The target is an ABM domain-containing protein from Spiroplasma, and the sequence used here may be just one domain of it. The binding site spans two helices and their neighboring loops, mixing hydrophobic side chains with polar and charged ones.

Target sequence: MPIFNFYGTNEEVVKKFAAKSSELALNLNAPEQAFSFWNITSISTNTNLVKIEIKWKKREEAMKAWVSDLLQNFFTQIDSKKETVVIFSEIDDNYYKSGKKS

Starting design, a 94-residue minibinder: SRRELEELLRALESIASRVEKAKSVAEVERAAADLKALLLEAREIFKNYPQIARAIEVALDYIEKNTFDDPKTVKMLQVKIAAVIEATKDELNS

Structure prediction before any mutation:
């Protein structure tokens, strides 16, 4: 399950990005309901920076590049000064869902 | 078969590299034409592999509806190739 953790933004903005889940599902070859989006309360001295940590299985570089560009464009349209940092954290077989190993 | 999956993967990775390294619209269009030909053949071979078949149809539809004179359409072409590659790798590892 892909998990998007957003730092340096707010819940309303995260909800707006989450509305792109159908586009993400189509282009990333995943079920629409597989995506989760979390707004993480954070303190930063750089108010123009949004960090997005994406926890997911190993993905092809073109997919990661596309997701990163999608996020950057989304935040830039809200505020042209915003810059994103996207970090991919791979989830391998060390993962449990509903108490069972996935 | 495993041999057919490996051949598809190698062909897809070759085309993906050509798109990545392309320096002109003409080079991308040639790579897209080669991809279309490959996927039309692969569609028949892999019709019983649901994940691969789905990724192939999505990629073919994208190629039919777009031109690659825009960096955004080129980047999305790379995503569509990557989706078929990923489905093929998943099958090889199952």

The binder engages mainly through its fourth helix, which lies across the target's Asn27, Met63 and Trp66 and reaches the charged loop from Lys57 to Glu60. Every structure and binding effect here is a prediction model's educated guess, not a measurement. Each mutant is built on the best design so far, called the reference, and compared with it. All replacements are in the binder.

We begin with V58T and Q78K. The binder's Val58, on helix 3, grazes the target's Leu26, while Gln78, on helix 4, grazes its Ala62. The predicted verdict is that the pair is inconsequential, so the reference stays. The new side chains touch the same partners just as lightly, suggesting some tolerance at these edge positions.

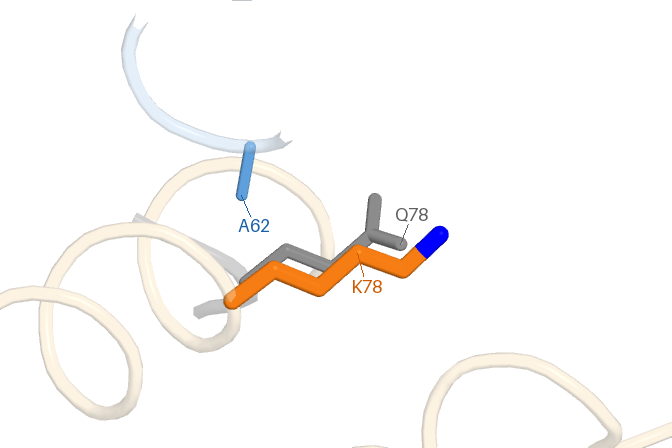
Q78K beside the target's Ala62, with the old side chain in gray, the new one in orange and target residues in blue. Each close-up shows one of several predicted models, with close polar atoms joined by dashes; only those that persist from model to model count as bonds in the text.

Next come V58M, Q78G and E86W, revisiting those positions and replacing a glutamate that rests against the target's Arg59 and Met63 and forms a salt bridge with the arginine. By the model's reckoning, this mutant is a weaker binder. Met58 settles against Leu26, and Trp86 spreads over the target's Asn29, Lys57, Arg59 and Met63, hydrogen bonding to the Lys58 backbone. The extra contact may not repay the lost salt bridge, and glycine may also loosen the helix.

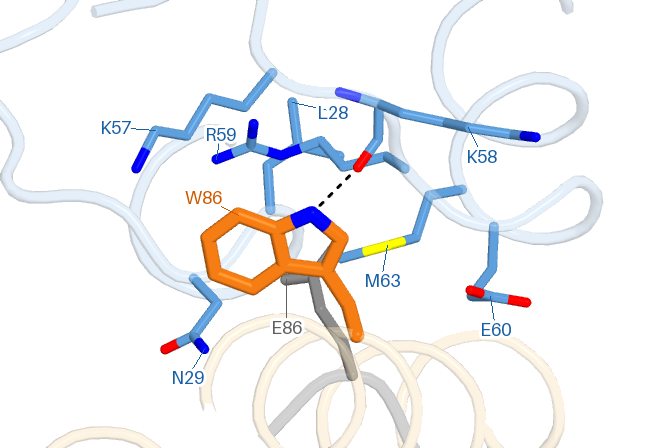
E86W amid the target's Asn29, Lys57, Lys58, Arg59 and Met63.

K75R and I85K alter a lysine paired with the target's Asp69 and an isoleucine lying against its Glu60. This mutant is predicted to perform better and becomes the reference. Arg75 lies along the target's Ala65 and Trp66, Lys85 forms a salt bridge with Glu60, and the binder's Glu86 gains a hydrogen bond to the Glu60 backbone. Facing an acid with a positive charge makes chemical sense, though either replacement could account for the gain.

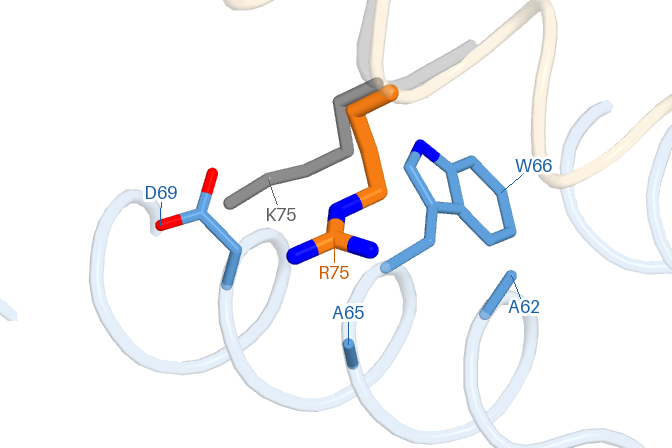
K75R near the target's Ala65, Trp66 and Asp69.

S14D changes a helix 1 serine with no lasting target contact, and K89E reverses another lysine paired with the target's Glu60. Per the model, binding moves neither up nor down, and the reference is unchanged. Glu89 puts acid beside acid at little apparent cost, perhaps because Lys85 is still available to partner Glu60.

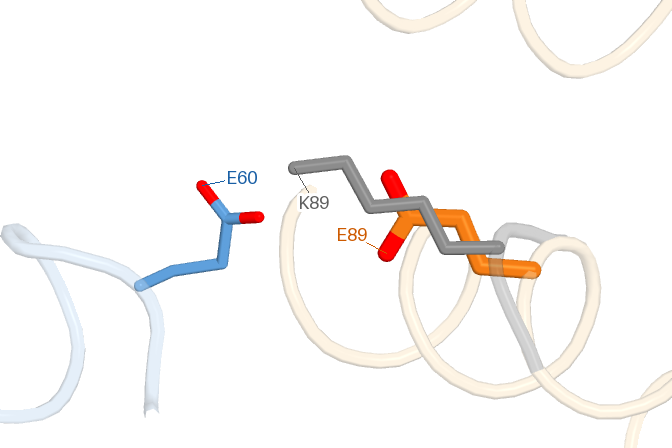
K89E next to the target's Glu60.

Q78N, A82L and A83F come together. Gln78 brushes the target's Ala62, Ala82 nestles against its Glu60 and Met63, and Ala83 makes a backbone hydrogen bond with its Asn29. The predicted interface is far less stable, and the model cannot place the binder with confidence. The alanines probably sit too close to the target to allow large side chains.

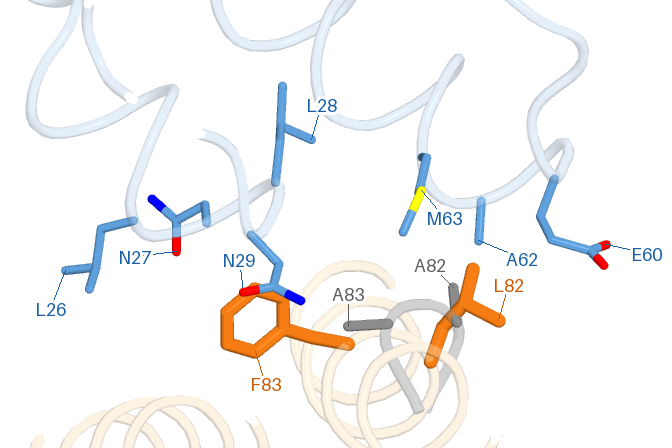
A82L and A83F with the target's Asn27, Asn29, Glu60 and Met63.

V58L enlarges the valine near the target's Leu26, while K80L removes a lysine that hydrogen bonds to its Asn27. The model judges the pair highly detrimental. Leu58 makes fuller contact with Leu26, but Leu80 finds no regular partner and the binder's Val79 loses Asn27. Leucine cannot donate a side-chain hydrogen bond, which makes K80L the likelier culprit.

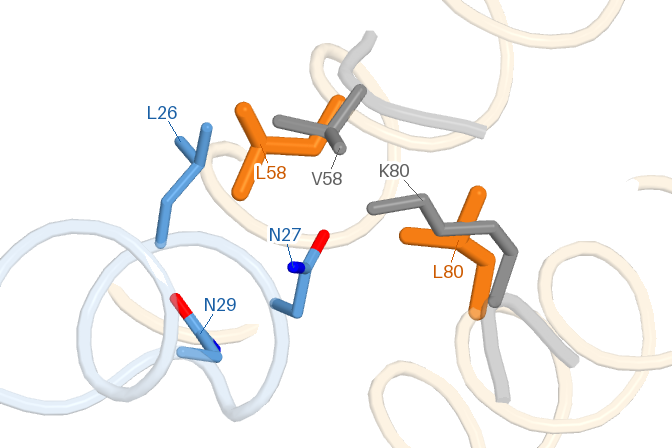
V58L and K80L near the target's Leu26, Asn27 and Asn29.

Now take T73I, M76K and Q78I. Thr73 has no consistent target contact, Met76 lies against the target's Asn27 and Trp66, and Gln78 skims its Ala62. The model expects a much weaker binder. The isoleucines add no real contact, and Lys76 trades methionine's partners for a salt bridge with the target's Glu23. The binder's Arg75 also loses Trp66, so uncovering that aromatic ring may be the problem.

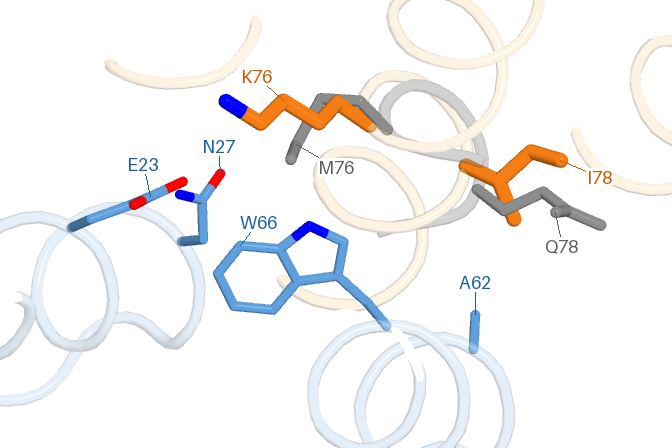
M76K and Q78I with the target's Glu23, Asn27, Ala62 and Trp66.

Another mutant combines M76K with K85Q and K89R, replacing the same methionine and both lysines that pair with the target's Glu60. Its predicted performance is far below the reference's. Lys76 only brushes the target's Glu23 and Trp66. Arg89 keeps its salt bridge, but Gln85 hardly reaches Glu60, and the binder's Glu86 loses its backbone hydrogen bond there. Both ends of the contact surface seem to suffer.

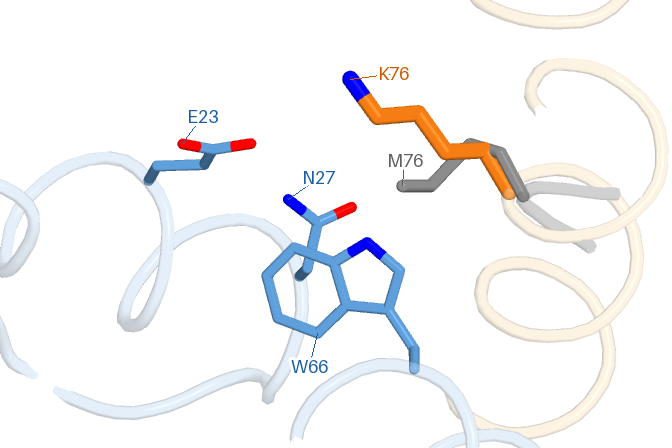
M76K among the target's Glu23, Asn27 and Trp66.

A82G trims the alanine against the target's Glu60 and Met63, and D90E lengthens an aspartate that, in this reference, just reaches its Lys57. Modelled binding moves downward. Glu90 gains a salt bridge with Lys57, but Gly82 keeps only faint contact and the binder's Val79 loses Asn27. Alanine's methyl group probably fills useful space, and it suits a helix better than glycine does.

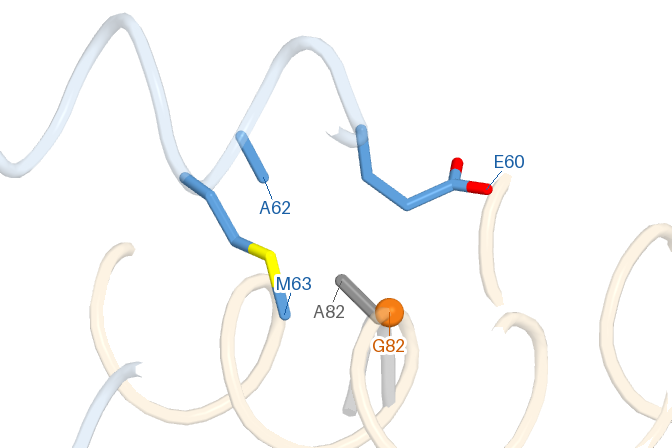
A82G facing the target's Glu60, Ala62 and Met63.

M76F, A82W and A83R replace the methionine on the target's Trp66 and the alanines beside its Met63 and Asn29. The interface is predicted to be much less stable, with no trustworthy binding arrangement. Crowding at the alanine positions is again plausible, which leaves the merits of phenylalanine at 76 unknown.

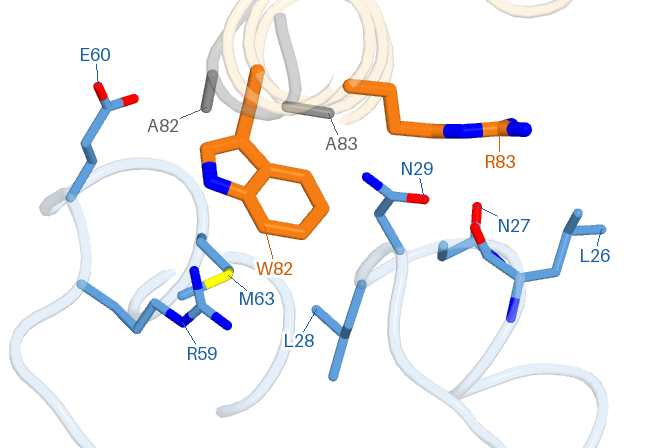
A82W and A83R with the target's Asn29, Arg59, Glu60 and Met63.

M76R and E86W change the methionine against the target's Asn27 and Trp66 and the glutamate bonded to its Arg59 and Glu60 backbone. The computed effect is strongly detrimental. Arg76 pairs with the target's Glu23, while Trp86 covers its Asn29, Lys57 and Arg59 and bonds to the Lys58 backbone. These new contacts apparently cannot make up for the lost Trp66 packing and Arg59 salt bridge.

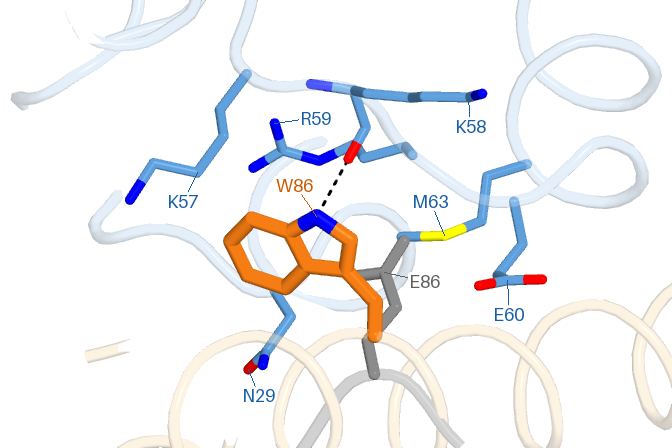
E86W alongside the target's Asn29, Lys57, Lys58 and Arg59.

With A83E and K85M, the residues replaced are the alanine bonded to the target's Asn29 and the lysine paired with its Glu60. The model sees a far weaker binder. Glu83 leans on the target's Met63, Met85 scarcely meets Glu60, and the binder's Val79 and Lys80 both lose Asn27. Beyond the missing salt bridge, the larger residue at 83 may nudge the helix out of position.

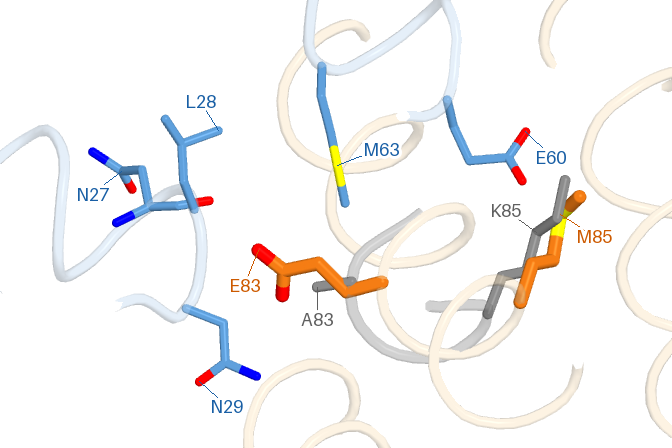
A83E and K85M near the target's Asn27, Asn29, Glu60 and Met63.

Q51Y and R54Q change helix 3 residues with no persistent target contact, and E86D shortens the acid paired with the target's Arg59. This mutant is expected to perform better and becomes the reference. Tyr51 rests on the target's Pro31, and Tyr51, Gln54 and the binder's Ala55 all hydrogen bond with its Asn29, through backbone in the cases of Tyr51 and Ala55. Asp86 keeps the salt bridge and the bond to the Glu60 backbone. Aromatic rings sit well on proline, and engaging helix 3 plausibly explains the gain, though no replacement is tested alone.

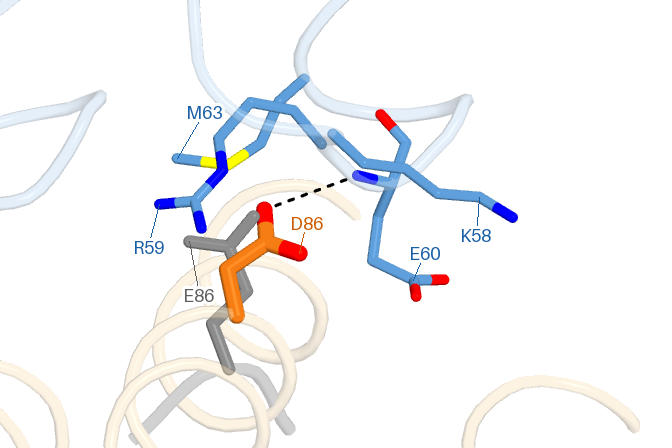
E86D with the target's Arg59, Glu60 and Met63.

V79L enlarges a valine against the target's Asn27 and Trp66, and D90E extends an aspartate now paired with its Arg59. Predicted binding drops sharply. Leu79 keeps its partners and adds Met63, while Glu90 switches to the target's Lys57. However, the binder's Met76 loses Asn27 and Trp66, and Ala55 loses Asn29. Leucine may wedge the surfaces apart, although D90E appears in an earlier weaker mutant too.

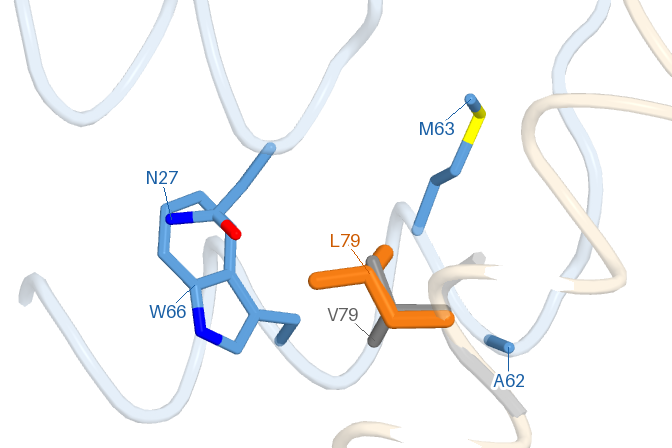
V79L among the target's Asn27, Met63 and Trp66.

K80R, A82F and A87L replace the lysine bonded to the target's Asn27, the alanine against its Met63, and an alanine skimming its Asn29. The model expects a far less stable interface and finds no convincing placement. Bulk at 82 is once more a suspect, though all three side chains grow.

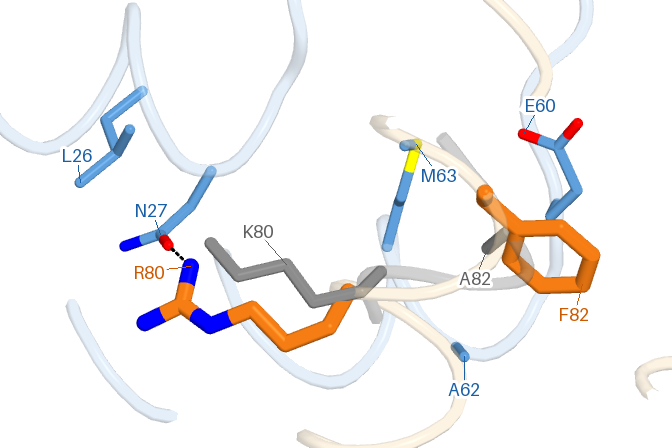
K80R and A82F with the target's Asn27, Glu60 and Met63.

A55S, K80Y and D86E alter the alanine bonded to the target's Asn29, the lysine bonded to its Asn27, and the aspartate paired with its Arg59. The predicted verdict is severely detrimental. Tyr80 still bonds to Asn27 and Glu86 keeps aspartate's contacts, but Ser55 merely brushes Asn29, and the binder's Tyr51 and Gln54 lose their hold on that loop. Helix 3 seems to disengage, with no clear single cause.

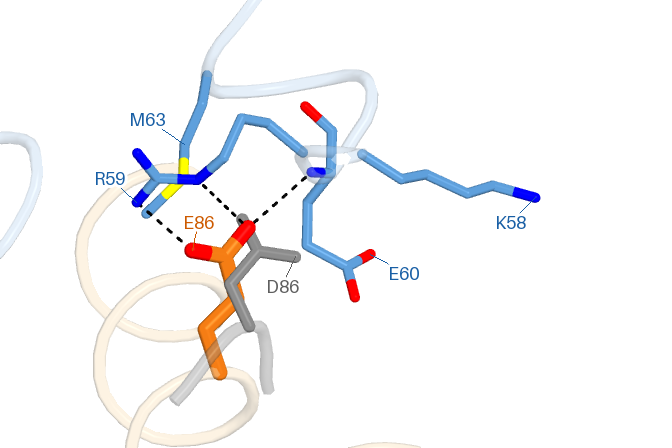
D86E beside the target's Arg59, Glu60 and Met63.

Q78F, V79F and A82W put aromatic rings where the binder grazes the target's Ala62 and sits against its Asn27, Trp66, Glu60 and Met63. By the model's estimate, this is a much weaker binder, with no reliable docked position. The middle of helix 4 probably lacks room for so much bulk.

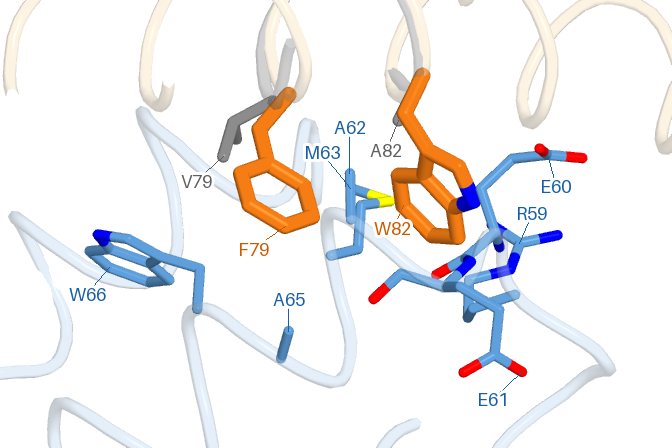
V79F and A82W, laid onto the reference's pose, with the target's Glu60, Met63 and Trp66.

M76N and K85E replace the methionine on the target's Asn27 and Trp66 and the lysine paired with its Glu60. The mutant is predicted to perform far worse, and its position on the target is uncertain. Asparagine is presumably too short and polar to cover the tryptophan, while Glu85 would be expected to repel Glu60.

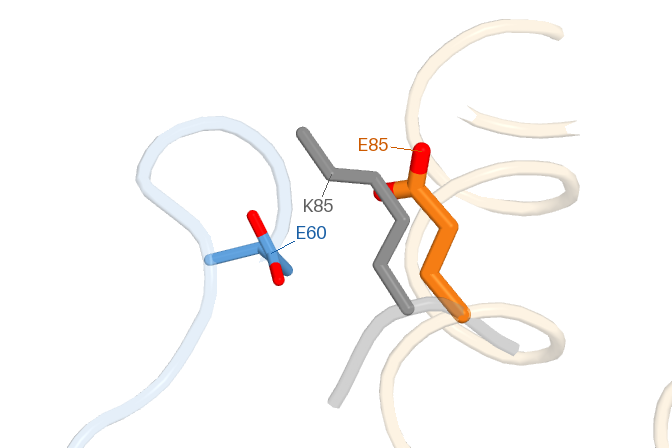
K85E opposite the target's Glu60.

V28L changes a helix 2 valine with no sustained target contact, and M76K again replaces the methionine against the target's Asn27 and Trp66. Per the model, binding falls steeply. Neither new residue holds on to the target, and the binder's Asp86 loses Met63. This is the most direct evidence for methionine at 76, although Leu28 could disturb the binder's own fold.

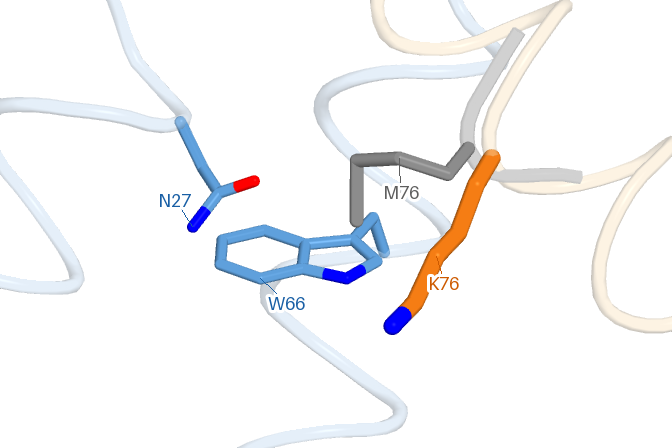
M76K near the target's Asn27 and Trp66.

The best design overall carries K75R and I85K together with Q51Y, R54Q and E86D. It is predicted to bind far better than the start, and the model is confident in its interface. In the final structure, the binder's Arg75 forms a salt bridge with the target's Asp69 and a hydrogen bond to its Ala65 backbone.

Final design: SRRELEELLRALESIASRVEKAKSVAEVERAAADLKALLLEAREIFKNYPYIAQAIEVALDYIEKNTFDDPKTVRMLQVKIAAVKDATKDELNS

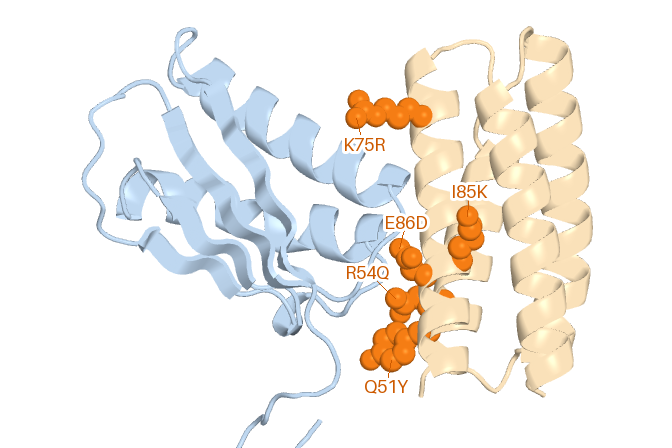
The whole final complex, with the target in pale blue, the binder in pale orange and side chains that differ from the start as orange spheres.

So what does this target want? The predictions favor a close-fitting helix 4 with a modestly sized hydrophobic center: Met76 and Val79 against the target's Asn27 and Trp66, Ala82 against its Met63, and another alanine at 83. Around that center they favor matched polar partners, with Arg75 for the target's Asp69, Lys80 for Asn27, Lys85 for Glu60, and aspartates at 86 and 90 for Arg59. On helix 3, Tyr51, Gln54 and Ala55 add an aromatic ring for the target's Pro31 and hydrogen bonds for its Asn29. Binder positions 58, 78 and 89 tolerate at least some change.

Since the replacements come in groups, the warnings rest on patterns. The predictions disfavor charged or polar residues at 76, larger ones at 79, 82 and 83, glycine at 82, tryptophan at 86, and giving up the lysine at 80 or 85. A new salt bridge or a broader contact repeatedly fails to improve modelled binding when it comes at the expense of the fit already there.